Substitutions in a minibinder against archaeal translation initiation factor 1A

The target was translation initiation factor 1A from Archaea.

Target sequence: MGKKKVISEEEIRDMVLPVANDVLGIALRLLGFDRVLVRCQDGHERLCRIRGKMKRRVWIREGDVVLVSPWDFQSDKRGDVIWRYTKGHADWLRKNGYLSIQ

Starting binder sequence: DLIKFLKKMQKEVLKLFEKILEELKKDSKFKDIYKKFKISYDYVIKPGVKDFKDFVKENPNSKKKLLLFFIIFMEDALSIIKFFLKMLIKKLKQ

Backbone model:
């Protein structure tokens, strides 16, 4: 069952897309203690928290595409990771013009 | 004054982290712990001190913002220390 690169229409529908002030980014470095450094598409590098729901359910790796919700305080420097995209979803985002960084 | 005190406290955190790194480097048994702690120092603590200096220039009269910045910096520092202690305890039990 090796159809990992092809995403279905249902998977596209369930994919979390950026809204409002959220920004896509690339996980640069896992720091432990529920922190990850993210290079965001808006040009900011943010020290992000991994939310409690995600740290039990999702394994983030360096190079993963993530969705960041910037904090209200120090919004250029800090944020929360609210979603992690699979490789298939990340490829879809690139193909469809949502993501322009590597 | 508040700014001078907060900057002094950040310097003490820097000194603590640098001392921990020095001691970890002495014994190859702790090589992996050293590497992880060094990354936290380089990407969180050192930039946090530098960023505070810039933040003060932009917000010199906002006591609340200065305190909030410092509290967040200390929370990160304490989280790193807690994570490091867990790694040390696990290594010493082996």
């Amino acid at each position: 069952m090796g159809k990992k690169k092809v995403i279905s229409e249902e998977e596209i529908r369930d994919m979390v897309l950026p809204v409002a002030n959220d920004v896509l980014g690339i996980a640069l470095r896992l720091l432990g203690f529920d922190r990850v450094l993210v290079r965001c598409q808006d040009g900011h590098e943010r020290l992000c928290r991994i939310r409690g729901k995600m740290k039990r359910r999702v394994w983030i790796r360096e190079g993963d595409v993530v969705l960041v919700s910037p904090w209200d305080f120090q919004s250029d420097k800090r944020g929360d990771v609210i979603w992690r995209y699979t490789k298939g979803h990340a490829d879809w985002l690139r193909k469809n013009g949502y993501l322009s960084i590597q | 004054d508040l700014i001078k005190f907060l900057k002094k406290m950040q310097k003490e955190v820097l000194k603590l982290f640098e001392k921990i790194l020095e001691e970890l480097k002495k014994d190859s048994k702790f090589k992996d712990i050293y590497k992880k702690f060094k990354i936290s120092y380089d990407y969180v603590i050192k930039p946090g001190v530098k960023d505070f200096k810039d933040f003060v220039k932009e917000n010199p009269n906002s006591k609340k913002k200065l305190l909030l910045f410092f509290i967040i910096f200390m929370e990160d520092a304490l989280s790193i220390i807690k994570f490091f202690l867990k790694m040390l305890i696990k290594k010493l039990k082996q």

All structures and binding changes reported here were predicted, not measured.

The first candidate combined D51G, F55L, F69L and F83R, and predicted binding was greatly diminished. No reliable bound structure emerged. In the starting binder, D51 had formed a salt bridge with target K77, F55 and F69 had rested against target F73, and F83 had covered target G32 and F33. Removing so much aromatic surface along with a charge pair probably explained the loss.

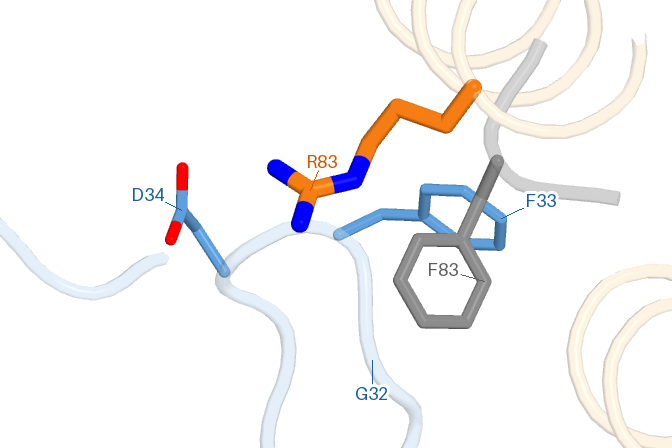
F83R beside target G32, F33 and D34, with the old side chain in gray, the new one in orange and target residues in blue. Here and below, any dashes link polar atoms that lie close in one sampled model; the text counts only contacts that most of the models share.

S79D alone produced tighter predicted binding. The serine, in binder helix 3, had touched only target F33. Aspartate kept that contact and added a salt bridge to target R35, suggesting that a negative charge suited this spot. Binder S40 also came against F33. This candidate became the best design so far.

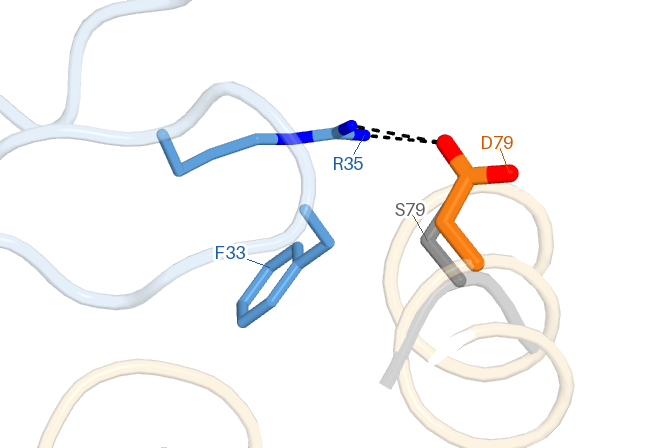
S79D with target F33 and R35.

With Y43F, F69L and F83Q added, the binder's modelled hold was looser. Lacking a hydroxyl, binder F43 lost the hydrogen bond to target R29, and it also left L37. Binder L69 kept target F73 but not Q74. Binder Q83 gave up target G32 while hydrogen bonding to D34 and the F33 backbone. These new bonds and extra packing elsewhere apparently did not offset the losses.

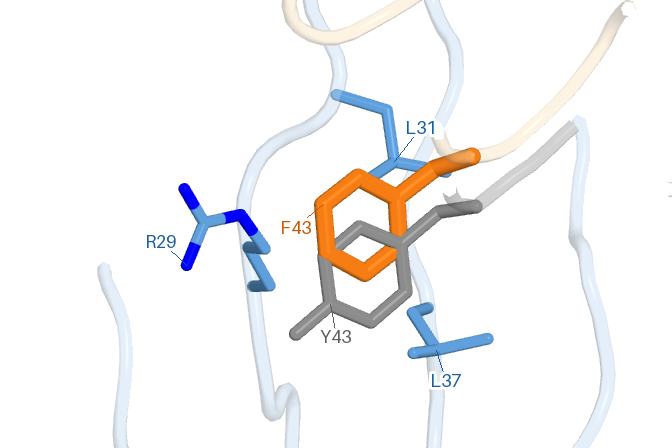
Y43F with target R29, L31 and L37.

Relative to the best design so far, I72N did essentially nothing to predicted binding. The isoleucine, in helix 3, had lain against target W71 and F73. Asparagine retained W71 and traded F73 for hydrogen bonds to target R49, one involving backbone. Polar gains may have balanced the lost hydrophobic contact, and the substitution was not kept.

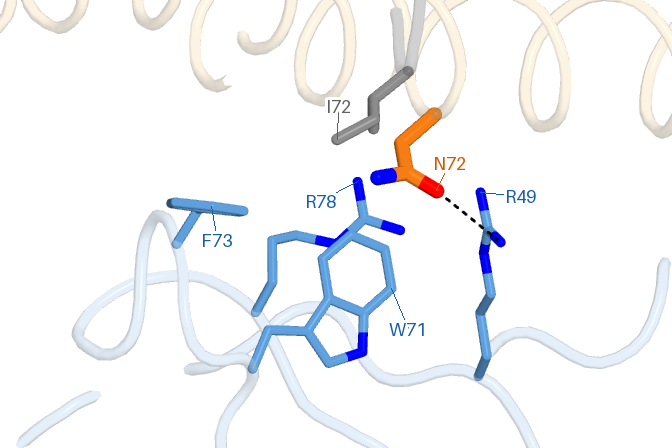
I72N with target R49, W71, F73 and R78.

According to the model, S62D, L68E, D79T and F83R together probably lowered affinity sharply. The binder could not be placed with confidence. Its loop residue S62 had made no lasting contact, but the other substitutions put charges against target F73 and F33 and removed the salt bridge to R35, all plausible costs.

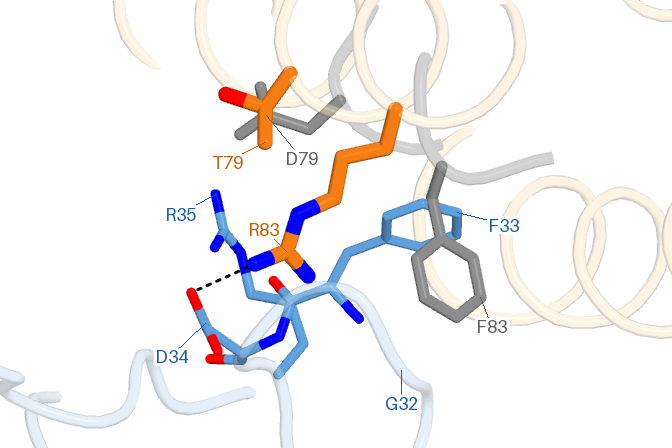
F83R and D79T with target G32, F33, D34 and R35.

The next candidate, P47Q, L68I and I80M, appeared in the prediction to boost binding. Binder I68 still met target F73, M80 still met F33, and position 47 had no steady contact before or after. Binder S40 gained a hydrogen bond to the backbone of target L31. Replacing a proline in helix 2 may have allowed this adjustment, although no substitution was tested alone. All three were carried forward.

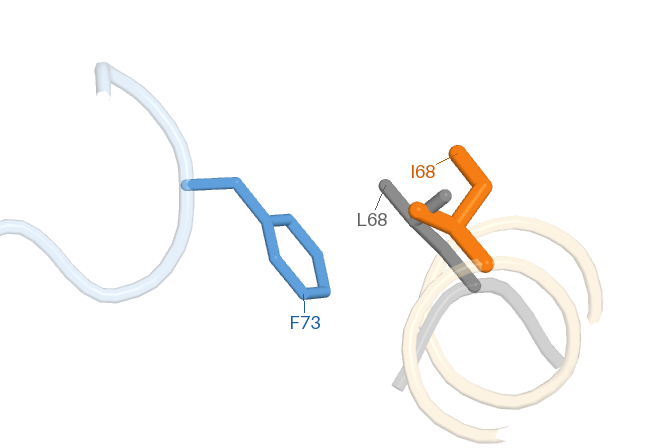
L68I with target F73.

For the combination I68L, I72Q, M80E and F83L, predicted binding was much diminished. No dependable complex was obtained. I68L merely restored the starting residue, whereas I72Q made a contact with target W71 and F73 polar. M80E and F83L placed a charge and a smaller side chain where the binder had covered target F33, which may have undermined that hydrophobic patch.

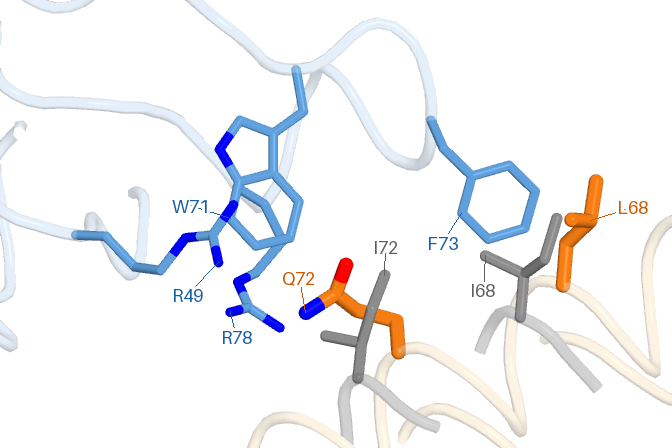
I72Q and I68L with target R49, W71, F73 and R78.

S40L, F69Y, I72V and M80Y produced far weaker computed binding. With the binding mode uncertain, the cause could only be inferred. Leucine lacked the hydroxyl with which binder S40 could bond to the target L31 backbone, the tyrosines added bulk near target F73 and F33, and valine offered less surface to W71.

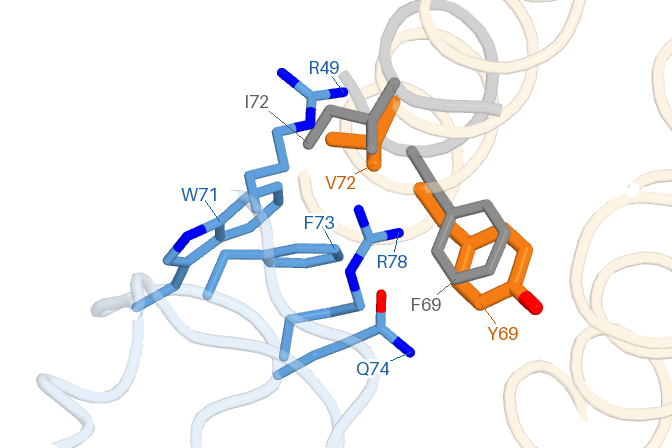
I72V and F69Y with target R49, W71, F73, Q74 and R78.

When D1M, L67I, F69V and I72N were introduced, the predicted hold on the target was tighter. Binder positions 1 and 67 had no regular target contact in either form. V69 reached target F73 and Q74 as phenylalanine had, and N72 exchanged F73 for a backbone hydrogen bond with R49 while keeping W71. Binder V44 gained target F33, but D51 lost its salt bridge to K77. Since I72N alone had been neutral, the gain probably involved the accompanying substitutions. This became the best design so far.

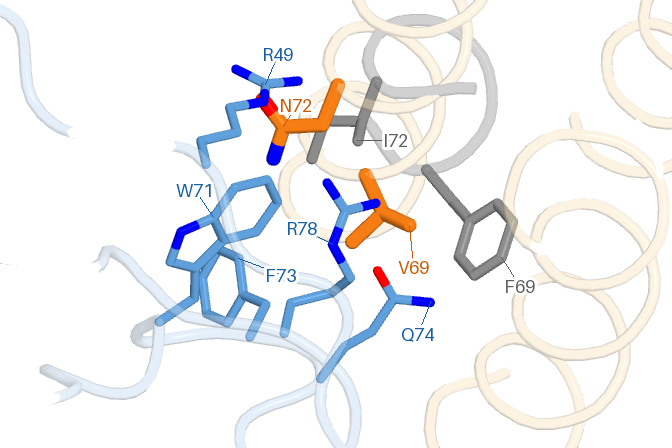
I72N and F69V with target R49, W71, F73, Q74 and R78.

Against that design, K36P, F52D, E75K and D76R greatly reduced predicted binding. The model found no convincing placement. Binder E75 had paired with target R49, and D76 with R35, R49 and R78, so reversing both charges likely turned attraction into repulsion. Binder K36 and F52 had made little or no target contact, though proline and aspartate could have destabilized helix 2.

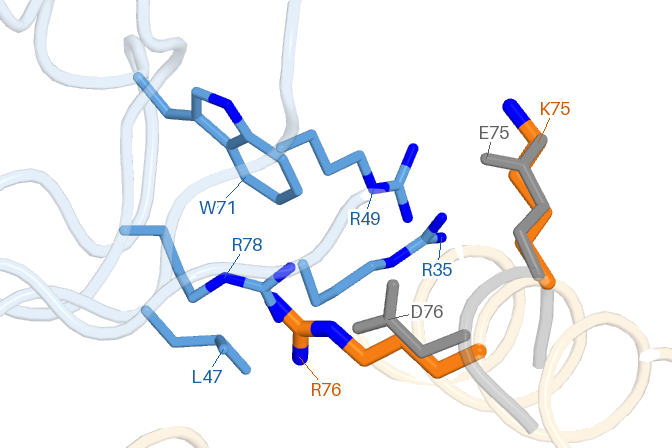
D76R and E75K with target R35, L47, R49, W71 and R78, the variant overlaid on the earlier design's pose.

S40M, V44S, D76S and M80Y, as modelled, probably lowered affinity by a wide margin. The bound arrangement was unresolved. The binder had lost the hydroxyl near target L31, a hydrophobic contact with F33 and L47, and the acid facing the arginines, while gaining a bulky ring near F33. Any of these could have contributed.

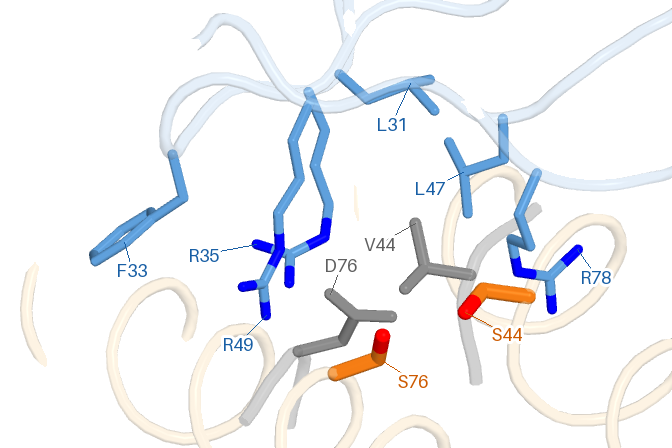
D76S and V44S with target L31, F33, R35, L47, R49 and R78.

V44M, D51E and F83Y appeared to compromise predicted binding severely. The longer binder M44 kept target L47 but left F33 for L31 and R35. Binder E51 added a salt bridge to target R78, Y83 lost G32, and D79 lost F33. Disturbed packing around F33 may have outweighed the new charge pair.

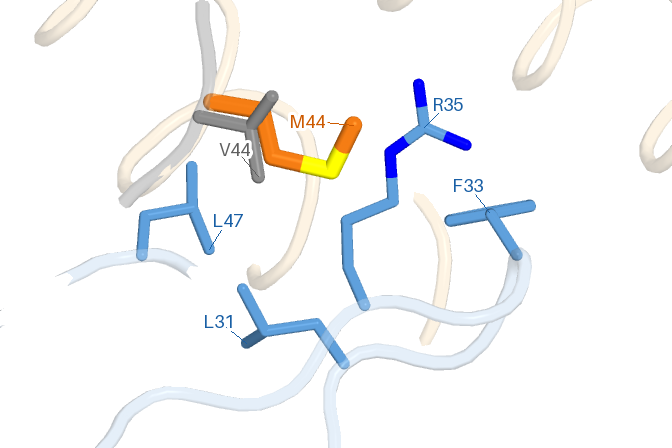
V44M with target L31, F33, R35 and L47.

In the single mutant D76G, predicted binding was diminished. Glycine only grazed target F33 and R35, where aspartate had formed salt bridges with R35, R49 and R78. Binder N72 also lost its bond to R49, and D79 its packing on R35. A new salt bridge from binder D51 to R78 evidently did not compensate. The aspartate thus seemed to anchor this basic patch, although glycine may also have weakened helix 3.

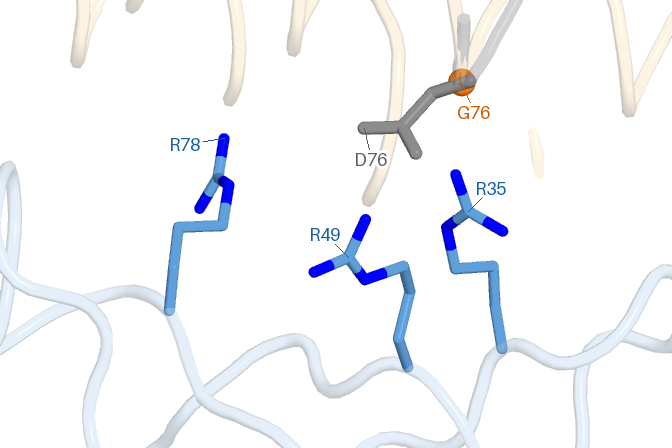
D76G with target R35, R49 and R78.

D51E, I68V and F83A produced much weaker predicted binding. Binder E51 added a hydrogen bond to target Q74 and a salt bridge to R78, and V68 stayed on F73. The small A83 kept target F33 but not G32, while binder V44 and D79 left F33 and Y43 left L37. Despite gains elsewhere, including a hydrogen bond from binder Y43 to target R29, poorer packing near F33 was again a possible cause.

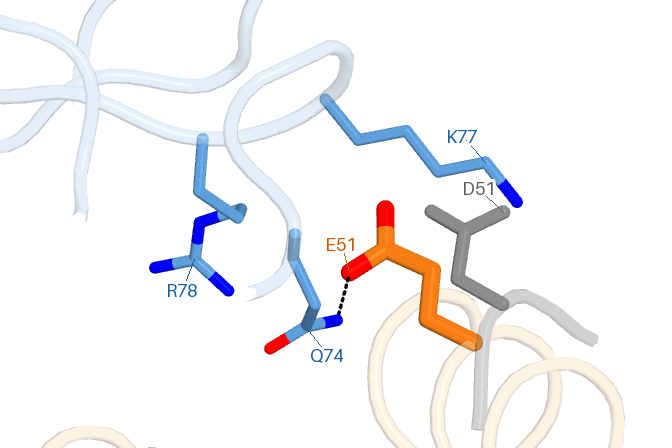
D51E with target Q74, K77 and R78.

With V69F, N72V, D79T and M80F, the computed hold was far looser. Binder F69 made the same contacts as valine, and F80 added target R35 to F33. However, V72 lost the backbone hydrogen bond with target R49, and T79 lost F33 and the salt bridge to R35. Binder K65 also left target F73. The weakened pairing with the arginines likely contributed.

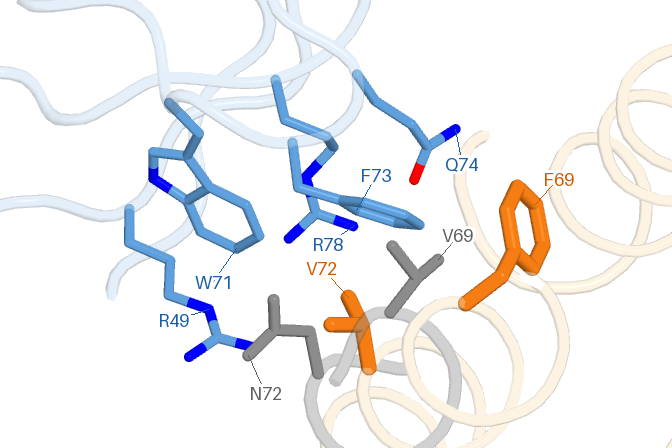
V69F and N72V with target R49, W71, F73, Q74 and R78.

D51Y, M80I and F83L strongly reduced predicted binding. The binder shifted on the target: Y51 moved from target K77 to F73 and Q74, I80 touched R35 as well as F33, and L83 exchanged G32 for D34. Binder K36 and F37 came against F33, but S40 lost target L31 and F33, and Y43 lost R29. The new position apparently suited helix 2 less well.

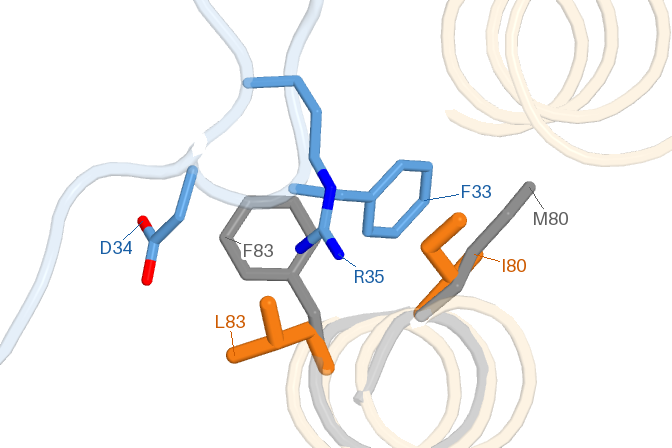
F83L and M80I with target F33, D34 and R35, the old binder overlaid on the new pose.

The best design overall was the ninth candidate, carrying D1M, P47Q, L67I, L68I, F69V, I72N, S79D and I80M. Its interface was modelled with confidence, and it was predicted to bind far better than the starting binder.

Final binder sequence: MLIKFLKKMQKEVLKLFEKILEELKKDSKFKDIYKKFKISYDYVIKQGVKDFKDFVKENPNSKKKLIIVFINFMEDALDMIKFFLKMLIKKLKQ

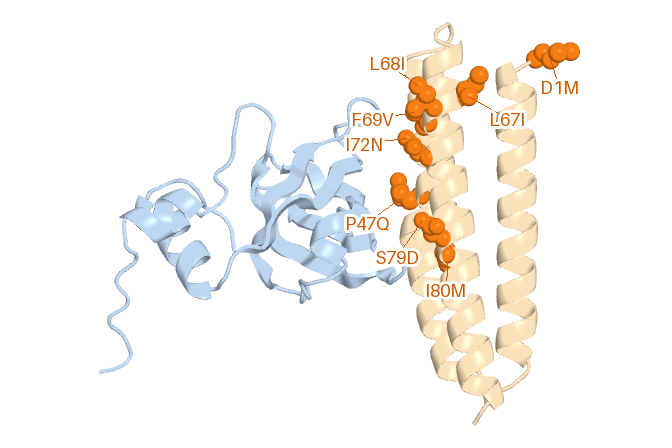
The final complex, with the target in pale blue, the binder in pale orange and side chains differing from the start as orange spheres.

The predictions favored acidic binder residues facing target R35, R49 and R78. D76 and D79 had the clearest support, from single substitutions, with E75 and a polar N72 beside them. Around target F33, the favored binder residues were hydrophobic V44, M80 and F83, with a small S40 bonding to the L31 backbone and Y43 covering R29, L31 and L37. Target F73 was best matched by binder F55, I68 and V69, with K65 alongside and D51 against nearby K77.

The predictions disfavored removing or reversing the acids at binder positions 76 and 79. Candidates that added charge at 68 or 80, enlarged S40, put an aromatic at 80, or replaced V44, D51 or F83 also lost predicted binding, although these substitutions were only tested in combination.